# Reading a nanobody's interface with RecO, one replacement at a time

The target is RecO, a DNA repair protein from an unclassified Neorhizobium, and the sequence used here may cover just one domain. The site is mostly helical, mixing acidic side chains with hydrophobic ones.

Target sequence: LDEHLGEFKLEPIRLRAAKLMERATAVYGVQAMGALLRLLPERDPHPHLFEALDIILDAFDDPSDAGELFVRFELAVLNDLGFGLDLTECAATGGRENLVYVSPKTGRAVSREAGMPYADRMLALPGFLSEGAASAADRDSMAEAFRLTGYFLHRHVYEPRGLTENAARDGFVQAALKALSKDTERQTG

The binder is a nanobody, with binding loops CDR1, CDR2 and CDR3. Numbering runs sequentially along each chain and follows no antibody scheme.

Starting nanobody: QVQLVETGGGSVQAGDSLTLSCAASERISDIYAVGWYRQVPGKEREPVAALIVSRGRTNYADSVEGRFTISRDNAKNTMYLRMSSLKPEDTAVYYCAALYITANHPIFLYWGQGTQVTVSS

Computed backbone of the complex, before any changes:
């Protein structure tokens, strides 16, 4: 975002963030999402991303939910920039079952059977991204998701522009994964 | 496109209860989160309640916590806001919103048209 537009669009975010400033995920998340929004071309409208950000901020009150929303925000940014992933069908077979890999070359999902000979060259496809909202993320699947979106952001967005990745994202990732470890311990006892 | 239609608004007295409904026009299998917002004329829209469906978690504005309950009935494809102990300051137009997520288009936010709630002293 340019300075004037970014300040105007971020004012409600700053008011909500003041209430949430004691959570590392909220602080890092707002910074990381702001950095991504600054990469969007000003001439292309992105109303769905700005509107979605309002809802995402409401969810940042719980760090466990923040991770999933942040990953989906990153996927939306990739999509708006023309680098959307195709996670619904196996690139090799057309099947919709057992999708467990993503090709780093094509950004397309691959089934276990088709991808197993190349598993060491594939990114993991976490289950919550392929099965919809009914599948909740755990720490391991969230870590897989951050690696997936991070890879494509680096390759398609940061590297070609000669930019370095935002350190706030690393902070967010660490805070979100730590929070998911704590939630698992509390539920299991 | 998904259409959301709010119903259940109206005029009530302070201390009364009221339940708002938000019906979706199509089946929403990938709703990630549902929310209720409200707007008083001349002010910005403010959040009231949110439900993260995948985790069953709710979040409420401080001003309504303990008095309002958000919920969803998957069989009826309907979202609800149960409002109790209503106060005159709860007077506003209430909007439902749904954050719809698919694997290939990860974020769509849909809004209803709004329903008026008026609480008299």
């Amino acid at each position: 975002l340019d300075e004037h537009l970014g300040e105007f669009k971020l004012e409600p975010i700053r008011l909500r963030a003041a209430k949430l400033m004691e959570r590392a995920t909220a602080v890092y998340g707002v910074q990381a999402m702001g950095a991504l929004l600054r990469l969007l071309p000003e001439r292309d409208p992105h109303p769905h991303l700005f509107e979605a950000l309002d809802i995402i901020l409401d969810a940042f009150d719980d760090p466990s939910d923040a991770g999933e929303l942040f990953v989906r925000f990153e996927l939306a940014v990739l999509n708006d920039l023309g680098f959307g992933l195709d996670l619904t069908e196996c690139a090799a077979t057309g099947g919709r079952e057992n999708l467990v890999y993503v090709s780093p070359k094509t950004g397309r999902a691959v089934s276990r059977e088709a991808g197993m000979p190349y598993a060491d060259r594939m990114l993991a496809l976490p289950g919550f991204l392929s099965e919809g909202a009914a599948s909740a993320a755990d720490r391991d699947s969230m870590a897989e998701a951050f690696r997936l979106t991070g890879y494509f952001l680096h390759r398609h967005v940061y590297e070609p522009r000669g930019l370095t990745e935002n350190a706030a994202r690393d902070g967010f990732v660490q805070a979100a994964l730590k929070a998911l470890s704590k939630d698992t311990e509390r539920q299991t006892g | 496109q998904v259409q959301l239609v709010e119903t259940g608004g109206g005029s009530v007295q302070a201390g009364d209860s009221l339940t708002l409904s938000c019906a979706a026009s199509e089946r929403i299998s990938d709703i990630y989160a549902v929310g209720w917002y409200r707007q008083v004329p001349g002010k910005e829209r403010e959040p009231v309640a949110a439900l993260i469906v995948s985790r069953g978690r709710t979040n409420y504005a401080d001003s309504v916590e303990g008095r309002f309950t958000i919920s969803r009935d998957n069989a009826k494809n309907t979202m609800y806001l149960r409002m109790s102990s209503l106060k005159p300051e709860d007077t506003a137009v209430y909007y439902c919103a749904a954050l719809y997520i698919t694997a290939n288009h990860p974020i769509f936010l849909y809004w209803g048209q709004g329903t008026q709630v008026t609480v008299s002293s």

Every structure and every effect on binding described here comes from computation, not experiment. Each variant is built on, and compared with, the best design so far: the parent sequence. The starting nanobody has no reliable modelled position on RecO.

## A103→L

Does A103→L in CDR3 damage binding to the target?

Prediction: It doesn't; binding is about the same.

Leucine offers more hydrophobic surface than alanine, but neither design settles into a trustworthy pose, so there are no contacts to compare. A103 stays.

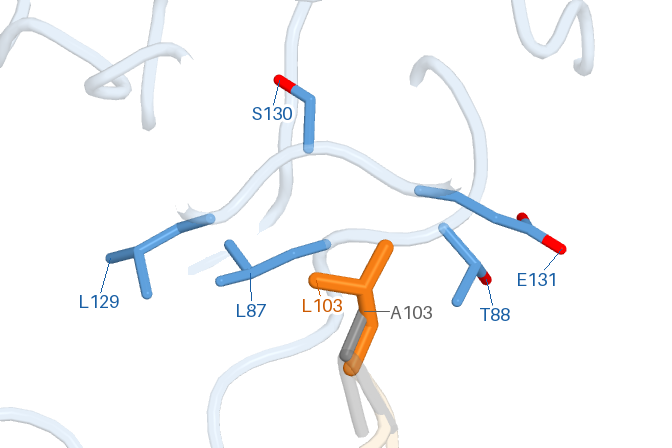
A103→L near target L87, T88 and L129, with the old side chain gray, the new one orange and target residues blue. Here and below, any dashes link polar atoms that lie close in one sampled model; a bond that most other predictions lack is treated as absent in the text.

## N59→D

Does the N59→D variant, in CDR2, weaken or strengthen the association with the target?

Prediction: It weakens it.

Aspartate keeps asparagine's shape but adds a negative charge, which may be unwelcome at an acidic site. With both poses uncertain, that is only a guess. N59 stays.

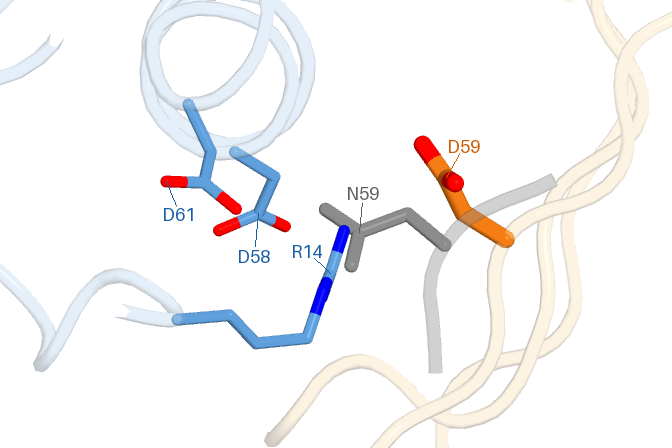
N59→D with target R14, D58 and D61.

## I52→F

Does I52→F in CDR2 give the target a stronger partner than the parent sequence?

Prediction: Yes, a far stronger one.

The nanobody now has a well-defined pose, with F52 resting against target D58, A59 and D65. A broad, flat ring plausibly covers this surface better than a short, branched chain. This variant becomes the parent sequence.

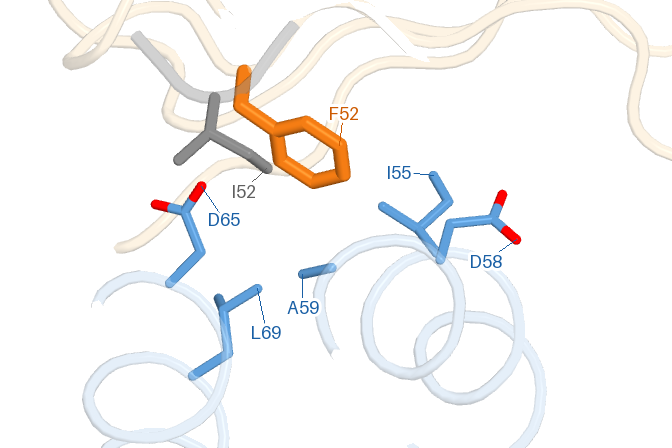
I52→F among target I55, D58, A59, D65 and L69.

## F52→R

Does F52→R damage binding?

Prediction: It does; binding suffers badly.

Arginine forms salt bridges with target D65 and E68 but gives up the ring's contacts with D58 and A59. Binder Y32 also loses its hydrogen bond to target D65. Even among acidic residues, charge pairing apparently cannot replace the ring's fit. F52 stays.

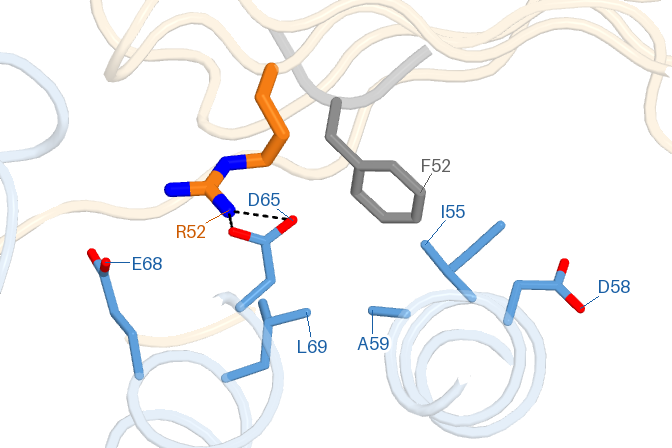
F52→R with target D58, A59, D65 and E68.

## N104→E

Does N104→E in CDR3 weaken or strengthen the association?

Prediction: It does neither.

N104 hydrogen-bonds to the backbone of target L87, whereas glutamate only grazes T88. Nearby, binder H105 leaves target L75 and L85 while binder P106 picks up L75, which may offset the loss. The parent sequence is unchanged.

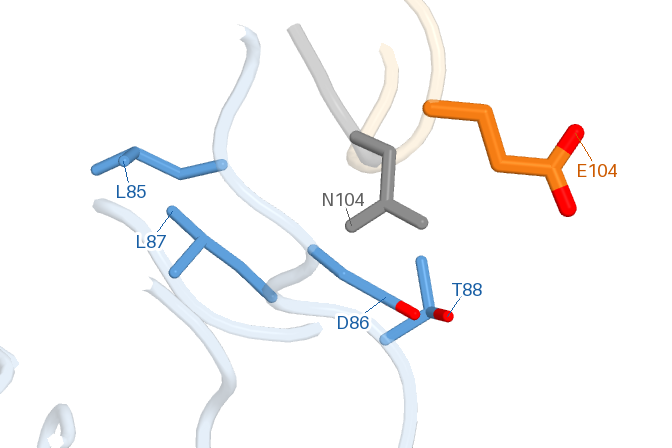
N104→E beside target L87 and T88.

## R55→L

Is the nanobody a stronger partner for RecO with R55→L in CDR2?

Prediction: No, a far weaker one.

Binder R55 lies against target S64, hydrogen-bonds to it and forms a salt bridge with D65. Leucine can make neither polar interaction, and the variant has no dependable pose. The arginine seems to anchor the loop, and it stays.

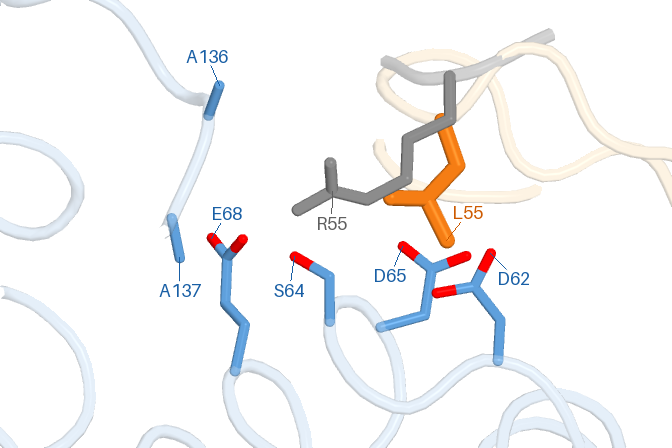
R55→L, with the variant laid onto the earlier design's pose, near target D62, S64 and D65.

## N104→S

Does N104→S damage binding?

Prediction: It doesn't; binding is stable.

Like glutamate, serine loses the hydrogen bond to target L87 and merely brushes T88, while neighboring CDR3 contacts reshuffle. Since such different replacements are tolerated, that bond probably contributes little. N104 is kept.

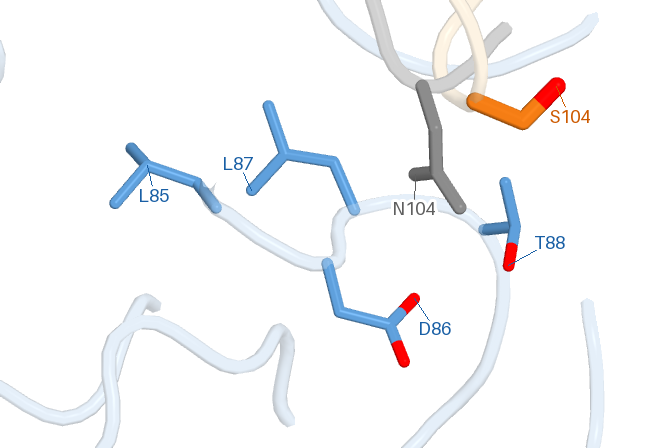
N104→S beside target L87 and T88.

## I101→V

Does the I101→V variant, in CDR3, weaken or strengthen the association?

Prediction: It strengthens it.

Valine, one carbon smaller, keeps isoleucine's contact with target R72 and adds A133. Binder Y32, L99 and A103 gain contacts with target D65, L69 and L87, respectively, though binder H105 and I107 lose some. A shorter side chain may let the loops seat better. V101 joins the parent sequence.

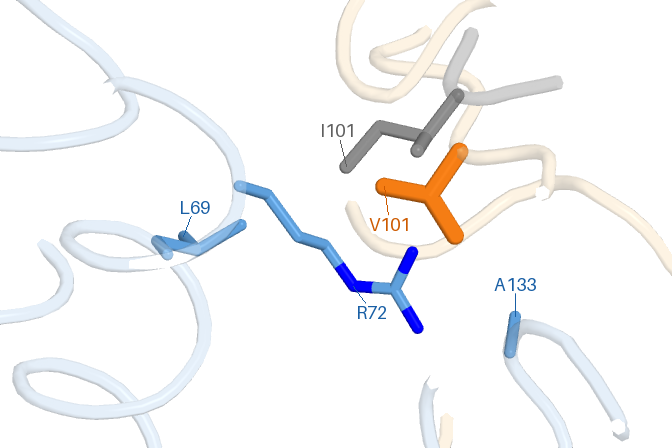
I101→V with target L69, R72 and A133.

## L99→M

Does L99→M in CDR3 give the target a stronger partner?

Prediction: No, a weaker one.

L99 touches both I55 and L69 on the target, while methionine retains only I55. Both side chains are hydrophobic, so leucine's branched shape probably fills this spot better than a flexible, straight chain. L99 stays.

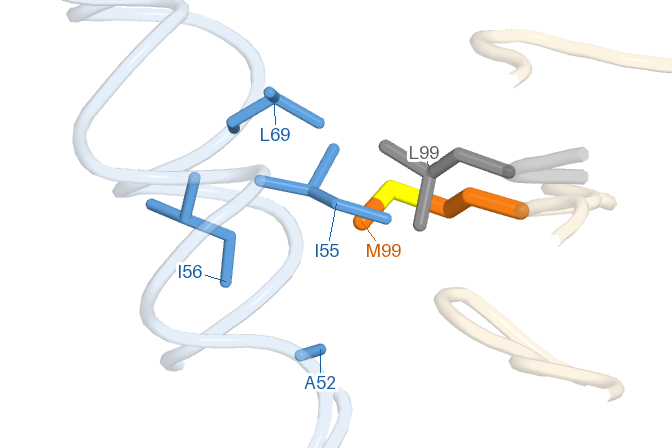
L99→M near target I55 and L69.

## Y32→R

Does Y32→R in CDR1 damage binding?

Prediction: It doesn't; binding improves.

Tyrosine hydrogen-bonds to target D65 and lies against D65, E68 and L69. Arginine instead forms a salt bridge with E68 and leans on target R72, despite their like charges. Contacts shift elsewhere too, with binder N59 gaining a hydrogen bond to target D58. The new charge pair and this resettling seem to outweigh any repulsion. R32 is carried forward.

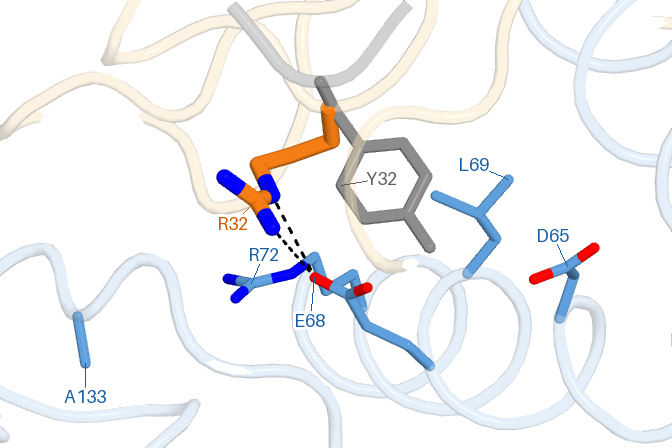
Y32→R with target D65, E68, L69 and R72.

## N59→H

Does N59→H weaken or strengthen the association?

Prediction: It weakens it.

Binder N59 hydrogen-bonds to target D61 and to both the backbone and side chain of D58. Histidine touches D58 but makes none of these bonds. A small, neutral amide seems to suit these acids, which would also account for the earlier setback with aspartate. N59 stays.

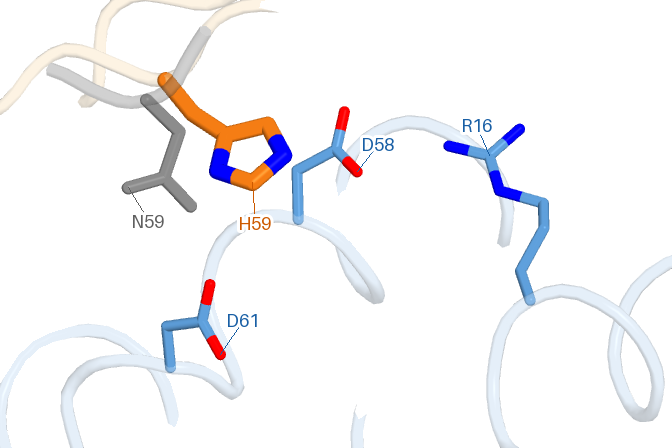
N59→H with target R16, D58 and D61.

## P106→V

Does P106→V in CDR3 make a stronger partner than the parent sequence?

Prediction: No, an equivalent one.

Proline sits against target L75, A76 and N79, while valine only skims H48 and N79. Binder H105 takes over L75, and binder L99 gains target A52 and I55, perhaps making up the difference. P106 is kept.

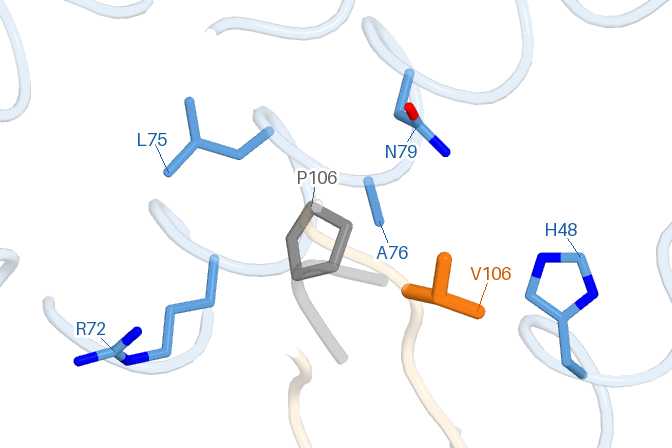
P106→V with target H48, L75, A76 and N79.

## F52→I

Does F52→I, restoring the original residue, damage binding?

Prediction: It does, and severely.

Isoleucine still touches target D58 and A59 but misses L69, which the ring reaches in this parent sequence. Binder R57 also loses its hydrogen bond to the backbone of target A59. The later replacements do not make up for the ring, whose shape seems to matter beyond simple hydrophobicity. F52 stays.

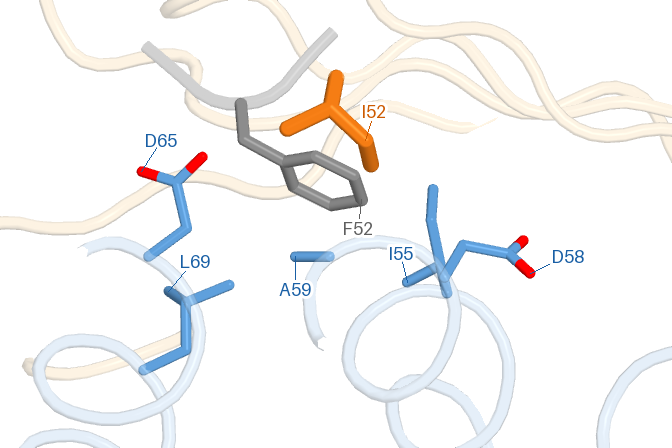
F52→I with target D58, A59 and L69.

## V101→D

Does the V101→D variant weaken or strengthen the association?

Prediction: Neither; it is about the same.

Aspartate keeps the contact with target R72 and adds a salt bridge to it, while binder P106 loses target L75. The cost of stripping water from a charged group may cancel the bridge's benefit. Valine and aspartate are both shorter than isoleucine, so size may count for more than charge here. V101 stays.

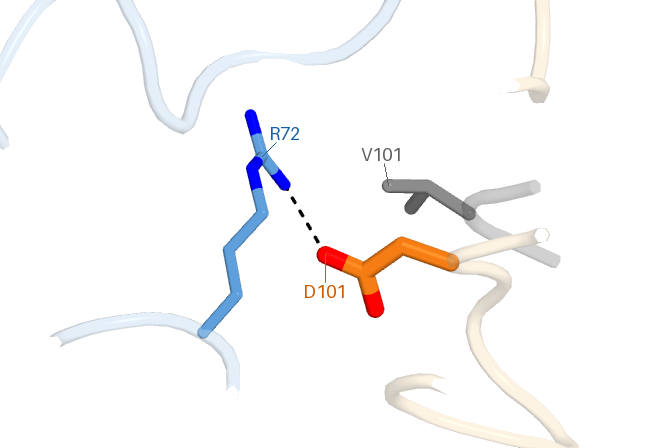
V101→D beside target R72.

## I107→L

Does I107→L in CDR3 give the target a stronger partner?

Prediction: Yes, a stronger one.

Isoleucine touches target R72, F73 and A76, and leucine keeps only R72 and F73. Over in CDR2, binder R55 gains contact with target D62. Moving the side chain's branch point may ease the fit, but the contacts do not clearly explain the gain. L107 enters the parent sequence.

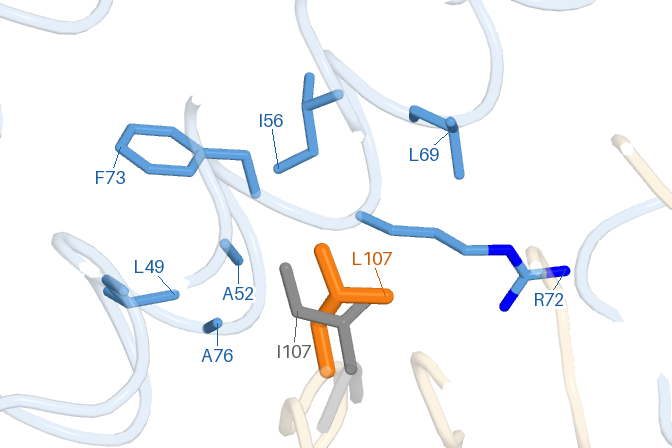
I107→L among target R72, F73 and A76.

## S54→N

Does S54→N in CDR2 damage binding?

Prediction: It does; binding suffers.

Serine hydrogen-bonds to target D65 and E68 and touches A136. Asparagine keeps only the bond to E68, and neighboring binder R55 loses contact with target D62 and A136. The larger amide probably cannot nestle where the hydroxyl does. S54 stays.

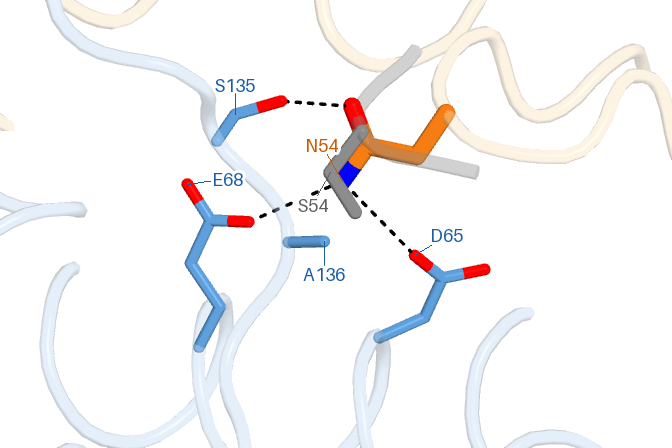
S54→N with target D65, E68 and A136.

## The best design: Y32→R/I52→F/I101→V/I107→L

With these replacements, the nanobody is predicted to bind far better than the starting design, and its modelled interface is well defined.

Final nanobody: QVQLVETGGGSVQAGDSLTLSCAASERISDIRAVGWYRQVPGKEREPVAALFVSRGRTNYADSVEGRFTISRDNAKNTMYLRMSSLKPEDTAVYYCAALYVTANHPLFLYWGQGTQVTVSS

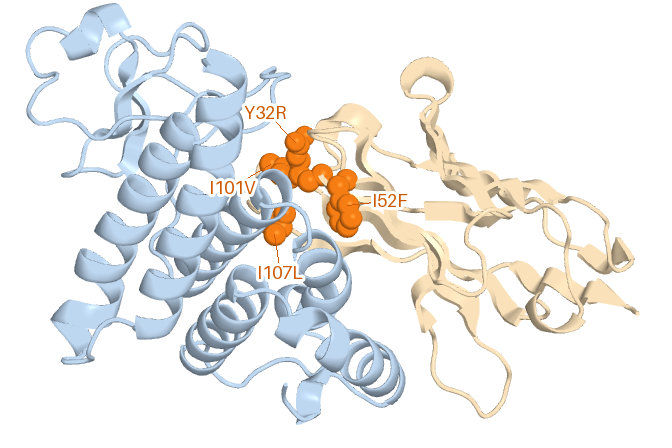
The whole final complex, with the target pale blue, the binder pale orange and side chains that differ from the start as orange spheres.

## What RecO wants from a binder

The predictions favor an aromatic ring at binder position 52, covering target D58, A59, D65 and L69. Around it, they favor side chains that complement the target's acids: arginine at 32 for E68, arginine at 55 for the D62–D65 stretch, a small hydroxyl at 54 for D65 and E68, and a neutral amide at 59 for D58. Binder R57 also pairs with target D61 and D65, though no variant tests it.

In CDR3, the predictions favor a short side chain at 101 beside target R72, and leucine at 107 against R72 and F73. Leucine also beats methionine at 99, although that residue has no direct contact in the final model. Positions 104 and 106 tolerate the replacements tried.

The costliest predicted changes are swapping the ring at 52 for isoleucine or arginine, and the arginine at 55 for leucine. Asparagine at 54 and aspartate or histidine at 59 are also best avoided. Nor does a new salt bridge guarantee a predicted gain: it accompanies an improvement at 32, no change at 101 and a large loss at 52.